User: The target is a putative pterin-4-alpha-carbinolamine dehydratase from Archaea, and the binder is a 94-residue minibinder.

Target sequence: MELLKDDEIAGKLRMIGPWEYDPEDKMLVRETSFKDFMEAVGFLNKLAELAEKLNHHPDMTVCEYSRVIVTTTTHDAGGVTDNDILLAQGFEKLLEEYG

Starting binder sequence: SSVLFILESLVVELKVIPPGEQENVSDAAIDAIVNDIKREYPVDELPKGASEKEVDKILDDFFEEFKGNESIAAVKEDPVLRKALRELLYKLLQ

What does the site look like?

Advisor: It is mostly helical. The target offers nonpolar side chains such as Met15, Ile16, Leu50, Leu54 and Leu86, among polar and charged ones including Lys12, Asp82, Gln89, Lys93, Glu96 and Glu97. All structures and outcomes here come from a structure prediction model rather than measurement, so real binding may differ.

User: What does F66I, in the binder's third helix, do?

Advisor: Predicted affinity is lower than for the starting design. The binder's Phe66 rests against the target's Asp82, and a shorter, branched isoleucine may not replace that broad ring. The mutant cannot be placed reliably on the target, however, so its contacts offer no explanation.

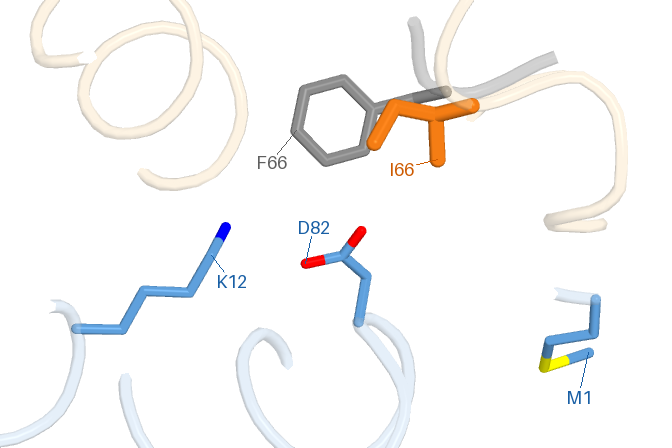
F66I near target Met1, Lys12 and Asp82, with the old side chain in gray, the new one in orange and target residues in blue. The close-ups each come from a single predicted structure, whose polar contacts are dashed; the text follows the consensus of the predictions, so the two can differ.

User: And V12M, in the first helix?

Advisor: This mutant is expected to be a weaker binder than the start. The binder's Val12 nestles among the target's Leu86, Gln89 and Lys93. Methionine may be too long for that space, though the mutant's position is too uncertain to tell.

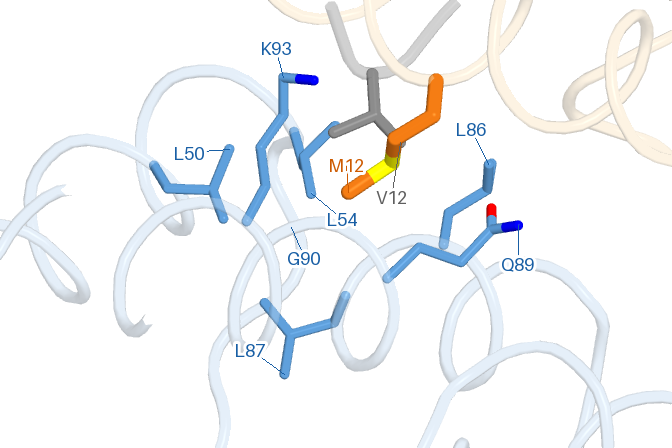
V12M with target residues including Leu86, Gln89, Gly90 and Lys93.

User: How about R39K, in the second helix?

Advisor: Predicted binding is essentially unchanged. The binder's Arg39 only grazes the target's Glu96, and lysine keeps the positive charge without making a lasting contact, so little seems to be at stake. The start remains the best design so far.

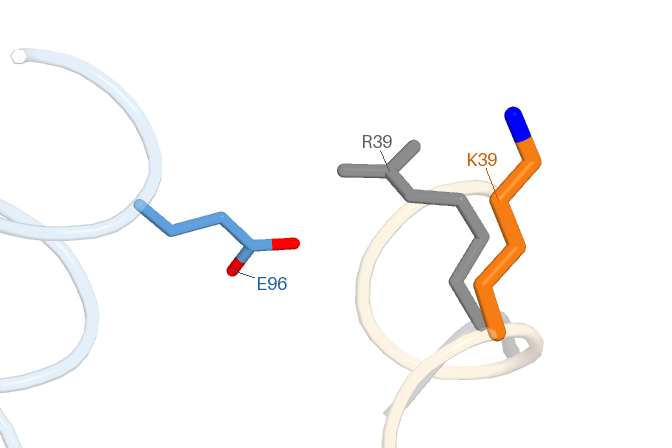
R39K with target Glu96.

User: What happens next door, with E40R?

Advisor: Predicted affinity is much higher. The binder's Glu40 forms a salt bridge with the target's Lys93, but also lies near the negative Glu96. Arginine lies against both target residues and makes its salt bridge with Glu96, so the gain probably comes from turning repulsion into attraction while adding packing.

The binder's first helix also adjusts: Val16 meets the target's Lys93, while Ser9 and Val12 lose their contacts with it. This mutant becomes the best design so far.

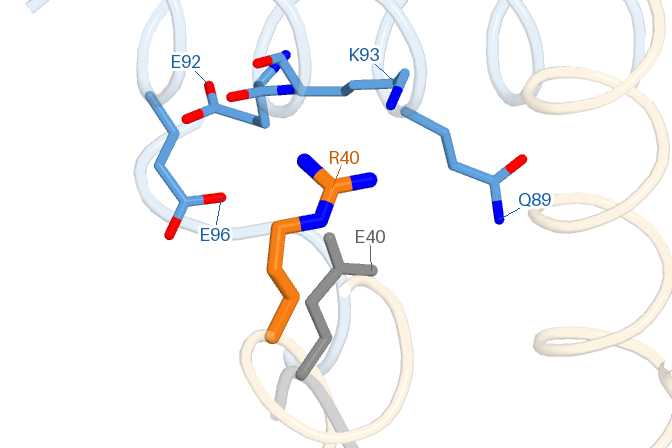
E40R with target Gln89, Glu92, Lys93 and Glu96.

User: On that background, what does V16M do in the first helix?

Advisor: The swap is predicted to be advantageous. Valine touches only the target's Lys93, whereas methionine also reaches Leu50 and Leu94 and makes a backbone hydrogen bond with Lys53. Its long, flexible side chain plausibly covers a nonpolar patch beyond valine's reach. V16M is carried forward.

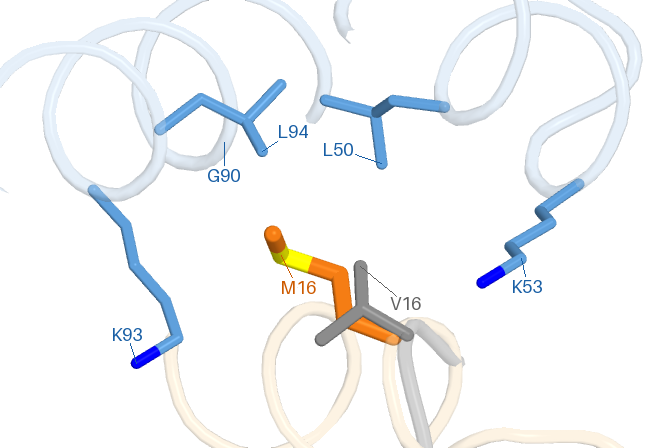
V16M with target Leu50, Lys53, Lys93 and Leu94.

User: What about S9A, in the same helix?

Advisor: Predicted binding is improved, and the swap is kept. Serine and alanine both just brush the target's Gln89, so the local contacts do not explain the gain, although the binder's Glu8 now leans on the target's Asp82. Alanine favors helices and has no hydroxyl to strip of water, either of which could help.

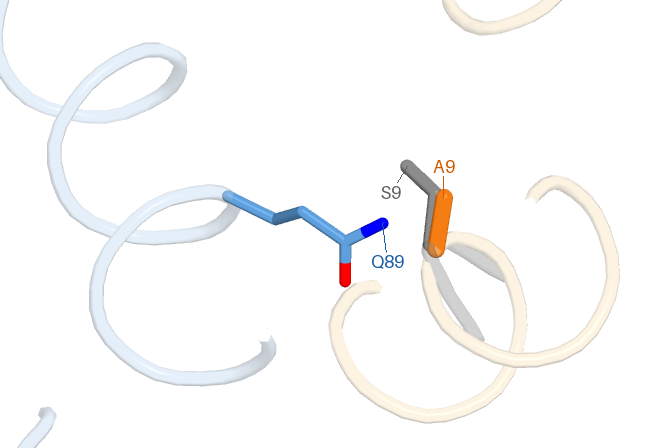
S9A with target Gln89.

User: Suppose L4V and K15I in the first helix come together with A32K in the second?

Advisor: That mutant is expected to be a stronger binder. The binder's Val4 lightly touches the target's Lys12, where leucine has no persistent contact. Ile15 sits against the target's Leu54, as lysine does, but offers it a wholly nonpolar partner. Lys32 forms a salt bridge with the target's Glu97, which alanine cannot do.

Elsewhere, the binder's Ser2 and Ile6 settle against the target's Met15, and its Phe5 reaches the target's Ile85. No single swap can take the credit, and all three join the best design so far.

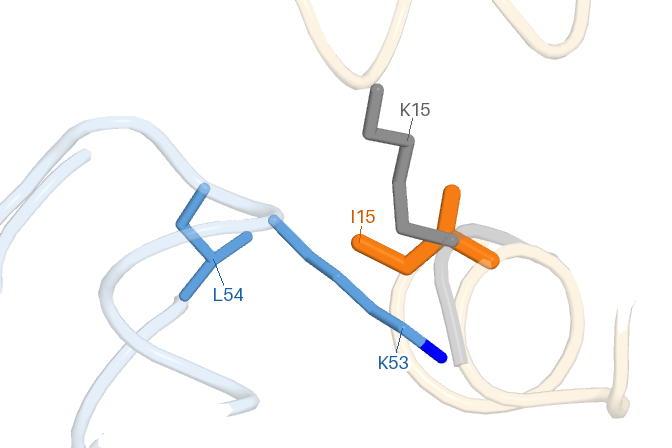
K15I with target Lys53 and Leu54.

User: What does reversing a first-helix charge with E8K do?

Advisor: Predicted binding is sharply reduced. The binder's Glu8 pairs with the target's Lys12 while lying near the like-charged Asp82. Lysine inverts this, pairing with Asp82 and sitting close to Lys12. The trade looks even, but the binder's Phe5 also loses its packing against the target's Lys12 and Ile85. This suggests that the original salt bridge helps organize the neighboring interface. Glutamate stays.

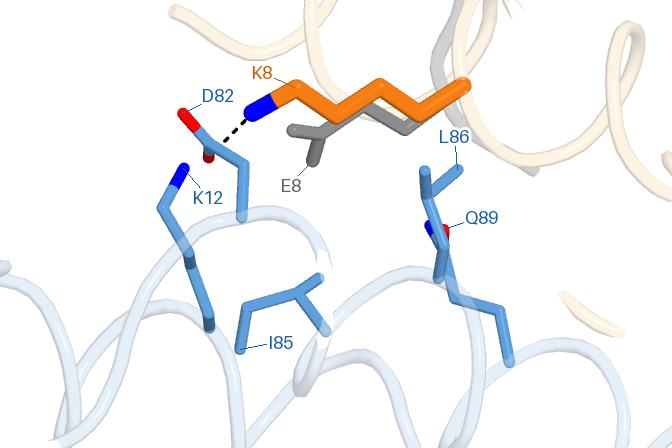
E8K with target residues including Lys12, Asp82 and Leu86.

User: And I15W, farther along that helix?

Advisor: Predicted affinity is lower than for the best design so far. Tryptophan keeps isoleucine's contact with the target's Leu54 and adds packing and a backbone hydrogen bond with Lys53. However, the beginning of the binder's helix loses contacts with the target's Met15 and Ile85. The bulky ring may shift the helix, costing more at a distance than it gains locally.

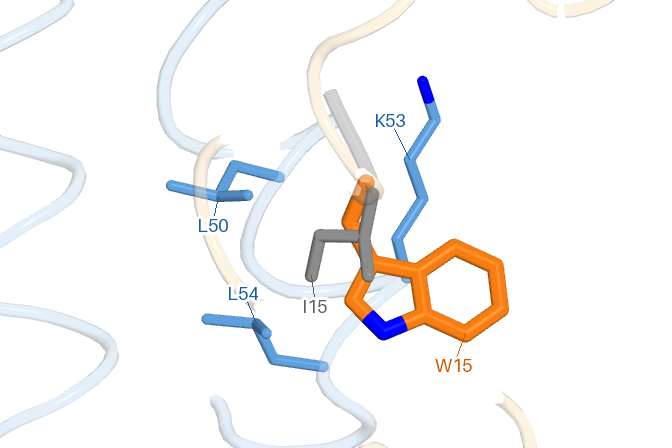
I15W with target Leu50, Lys53 and Leu54.

User: How does F5H, near the beginning of the helix, fare?

Advisor: It is predicted to be very damaging. The binder's Phe5 lies among the target's Lys12, Met15, Ile16, Ile85 and Gln89. Histidine keeps most of these neighbors and adds hydrogen bonds to Gln89 and the backbone of Lys12, but no longer reaches Ile85. The binder's Ser2 and Ile6 also leave the target's Met15. Hydrogen bonds apparently cannot make up for a larger, nonpolar ring in this greasy spot.

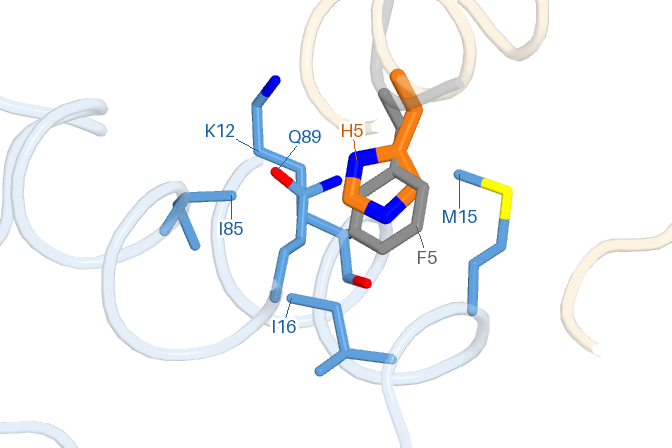
F5H with target Lys12, Met15, Ile16, Ile85 and Gln89.

User: What if A9S puts serine back into the first helix?

Advisor: Predicted binding is reduced. In the best design so far, the binder's Ala9 fits against the target's Gln89 and makes a backbone hydrogen bond with it, whereas serine hardly reaches it. Some packing on the target's Met15 and Ile85 also disappears. Alanine is thus preferred on both backgrounds, perhaps because it steadies the helix.

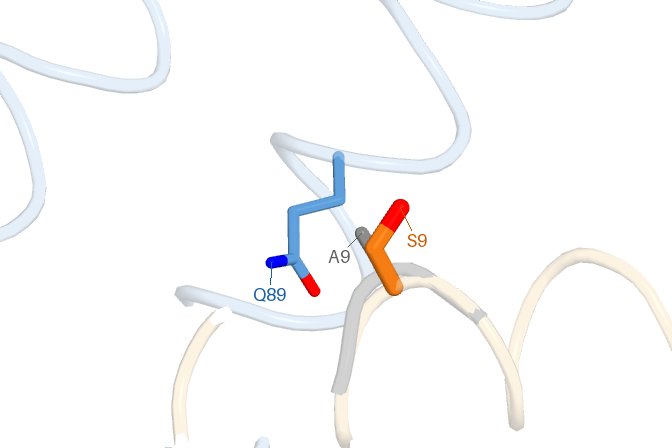
A9S with target Gln89.

User: What about combining M16Q, R39L and S71K, in the first, second and fourth helices?

Advisor: This mutant is expected to be a far weaker binder. The binder's Gln16 keeps methionine's contact with the target's Leu50 but loses Lys93 and Leu94. The binder's Arg39 by now forms a salt bridge with the target's Glu96, which leucine gives up. At binder position 71, serine skims the target's Lys53 and Leu54, while lysine presses on both and hydrogen bonds to the Lys53 backbone.

The lost packing and charge pairing may outweigh that addition, but the effects cannot be separated. None of these swaps is kept.

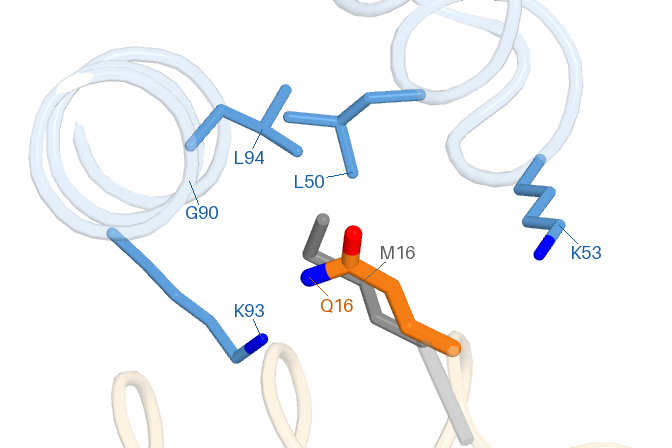
M16Q with target Leu50, Lys53, Lys93 and Leu94.

User: What is the effect of D36G, in the second helix?

Advisor: It is predicted to be tolerated, with binding about the same. The binder's Asp36 lies near the target's negative Glu96 and Glu97, while glycine makes no stable contact. Any relief from repulsion may be offset by glycine's tendency to loosen a helix. The best design so far keeps aspartate.

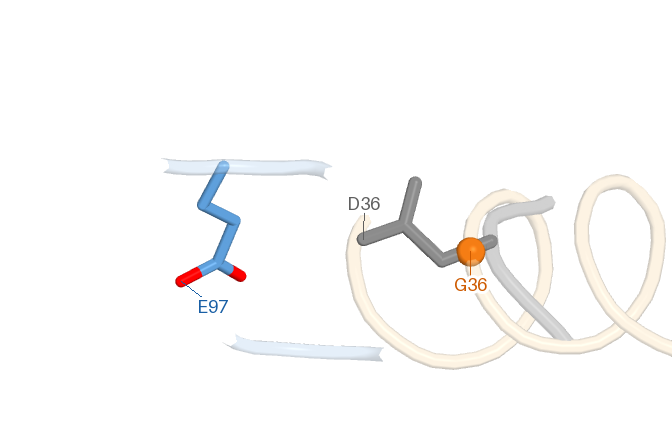
D36G with target Glu97.

User: And Y41I, in the loop after that helix?

Advisor: Predicted affinity is much lower. The binder's Tyr41 rests on the target's Ile16, whereas isoleucine makes only glancing contact with Met15 and Gln89. The binder's first helix also loses contacts with those last two residues. Tyrosine's long aromatic side chain may both span the gap to the target and brace that helix.

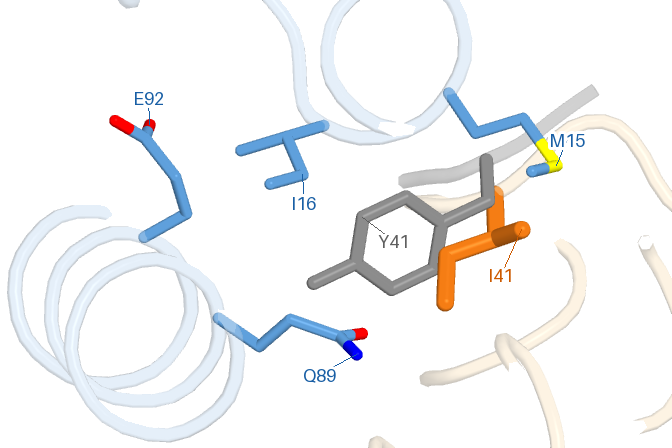
Y41I with target Met15, Ile16, Gln89 and Glu92.

User: Back in the first helix, what does A9M do?

Advisor: Predicted binding is greatly reduced. Like alanine, methionine touches the target's Gln89 and makes a backbone hydrogen bond with it. Nearby, though, the binder's Phe5 loses its own hydrogen bond to that residue and its packing on the target's Ile85. A long side chain here probably keeps the helix from seating closely.

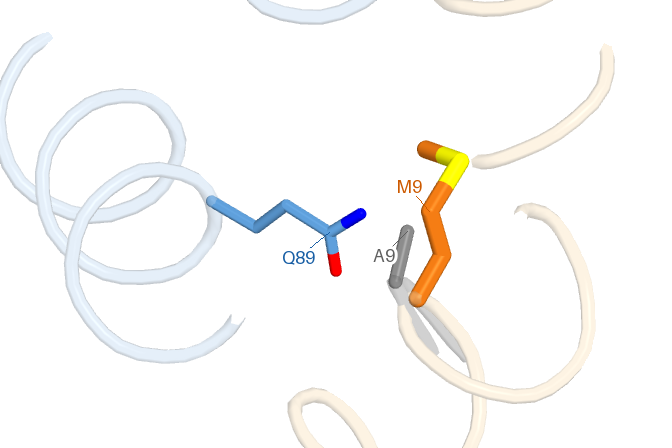
A9M with target Gln89.

User: How about Y41L, in the loop?

Advisor: This swap is predicted to be strongly damaging. Leucine loses tyrosine's contact with the target's Ile16 and merely brushes Met15 and Gln89, while the binder's first helix gives up packing on the target's Met15 and Ile85. Together with the isoleucine result, this suggests that nonpolar character alone cannot replace tyrosine's reach, ring or hydroxyl.

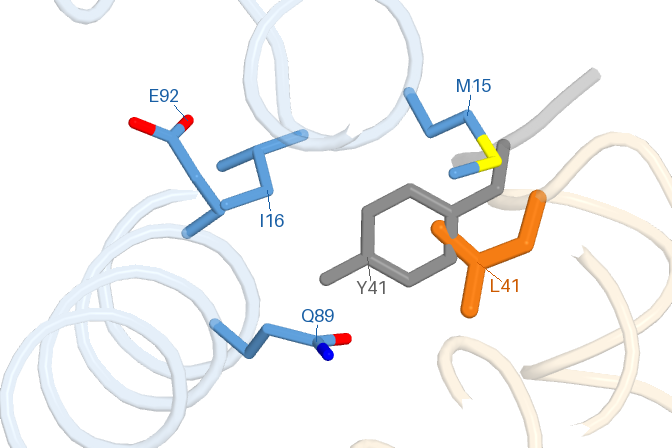
Y41L with target Met15, Ile16, Gln89 and Glu92.

User: Which design comes out best overall?

Advisor: It is the one carrying L4V, S9A, K15I, V16M, A32K and E40R. Its predicted affinity is much higher than the starting design's, and its interface is modelled with confidence.

Its sequence is: SSVVFILEALVVELIMIPPGEQENVSDAAIDKIVNDIKRRYPVDELPKGASEKEVDKILDDFFEEFKGNESIAAVKEDPVLRKALRELLYKLLQ

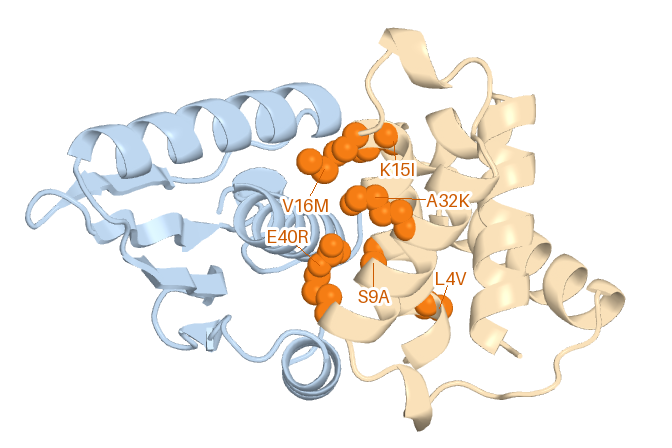
The whole final complex, with the target in pale blue, the binder in pale orange and side chains that differ from the start as orange spheres.

User: So what does this target want from a binder?

Advisor: The predictions favor a closely seated first helix with nonpolar side chains sized to each spot. That means binder Phe5 among the target's Met15, Ile16 and Ile85, a small Ala9 against the target's Gln89, a compact Val12 by its Leu86, and a long Met16 reaching its Leu50 and Leu94. Binder Ile15 covers the target's Leu54, though it arrives alongside other swaps. Beyond that helix, the binder's aromatic Tyr41 and Phe66 are preferred to the aliphatic replacements tried.

Among charges, the predictions favor binder Glu8 beside the target's Lys12, and binder Arg40 facing the target's Glu96. The binder's Lys32 and Arg39 also pair with that acidic end of the target, although their separate contributions are uncertain.

The changes to avoid, going by the predictions, are extra bulk at binder positions 9, 12 and 15, histidine at 5, serine at 9, lysine at 8, glutamate at 40, and branched aliphatic side chains at 41 or 66.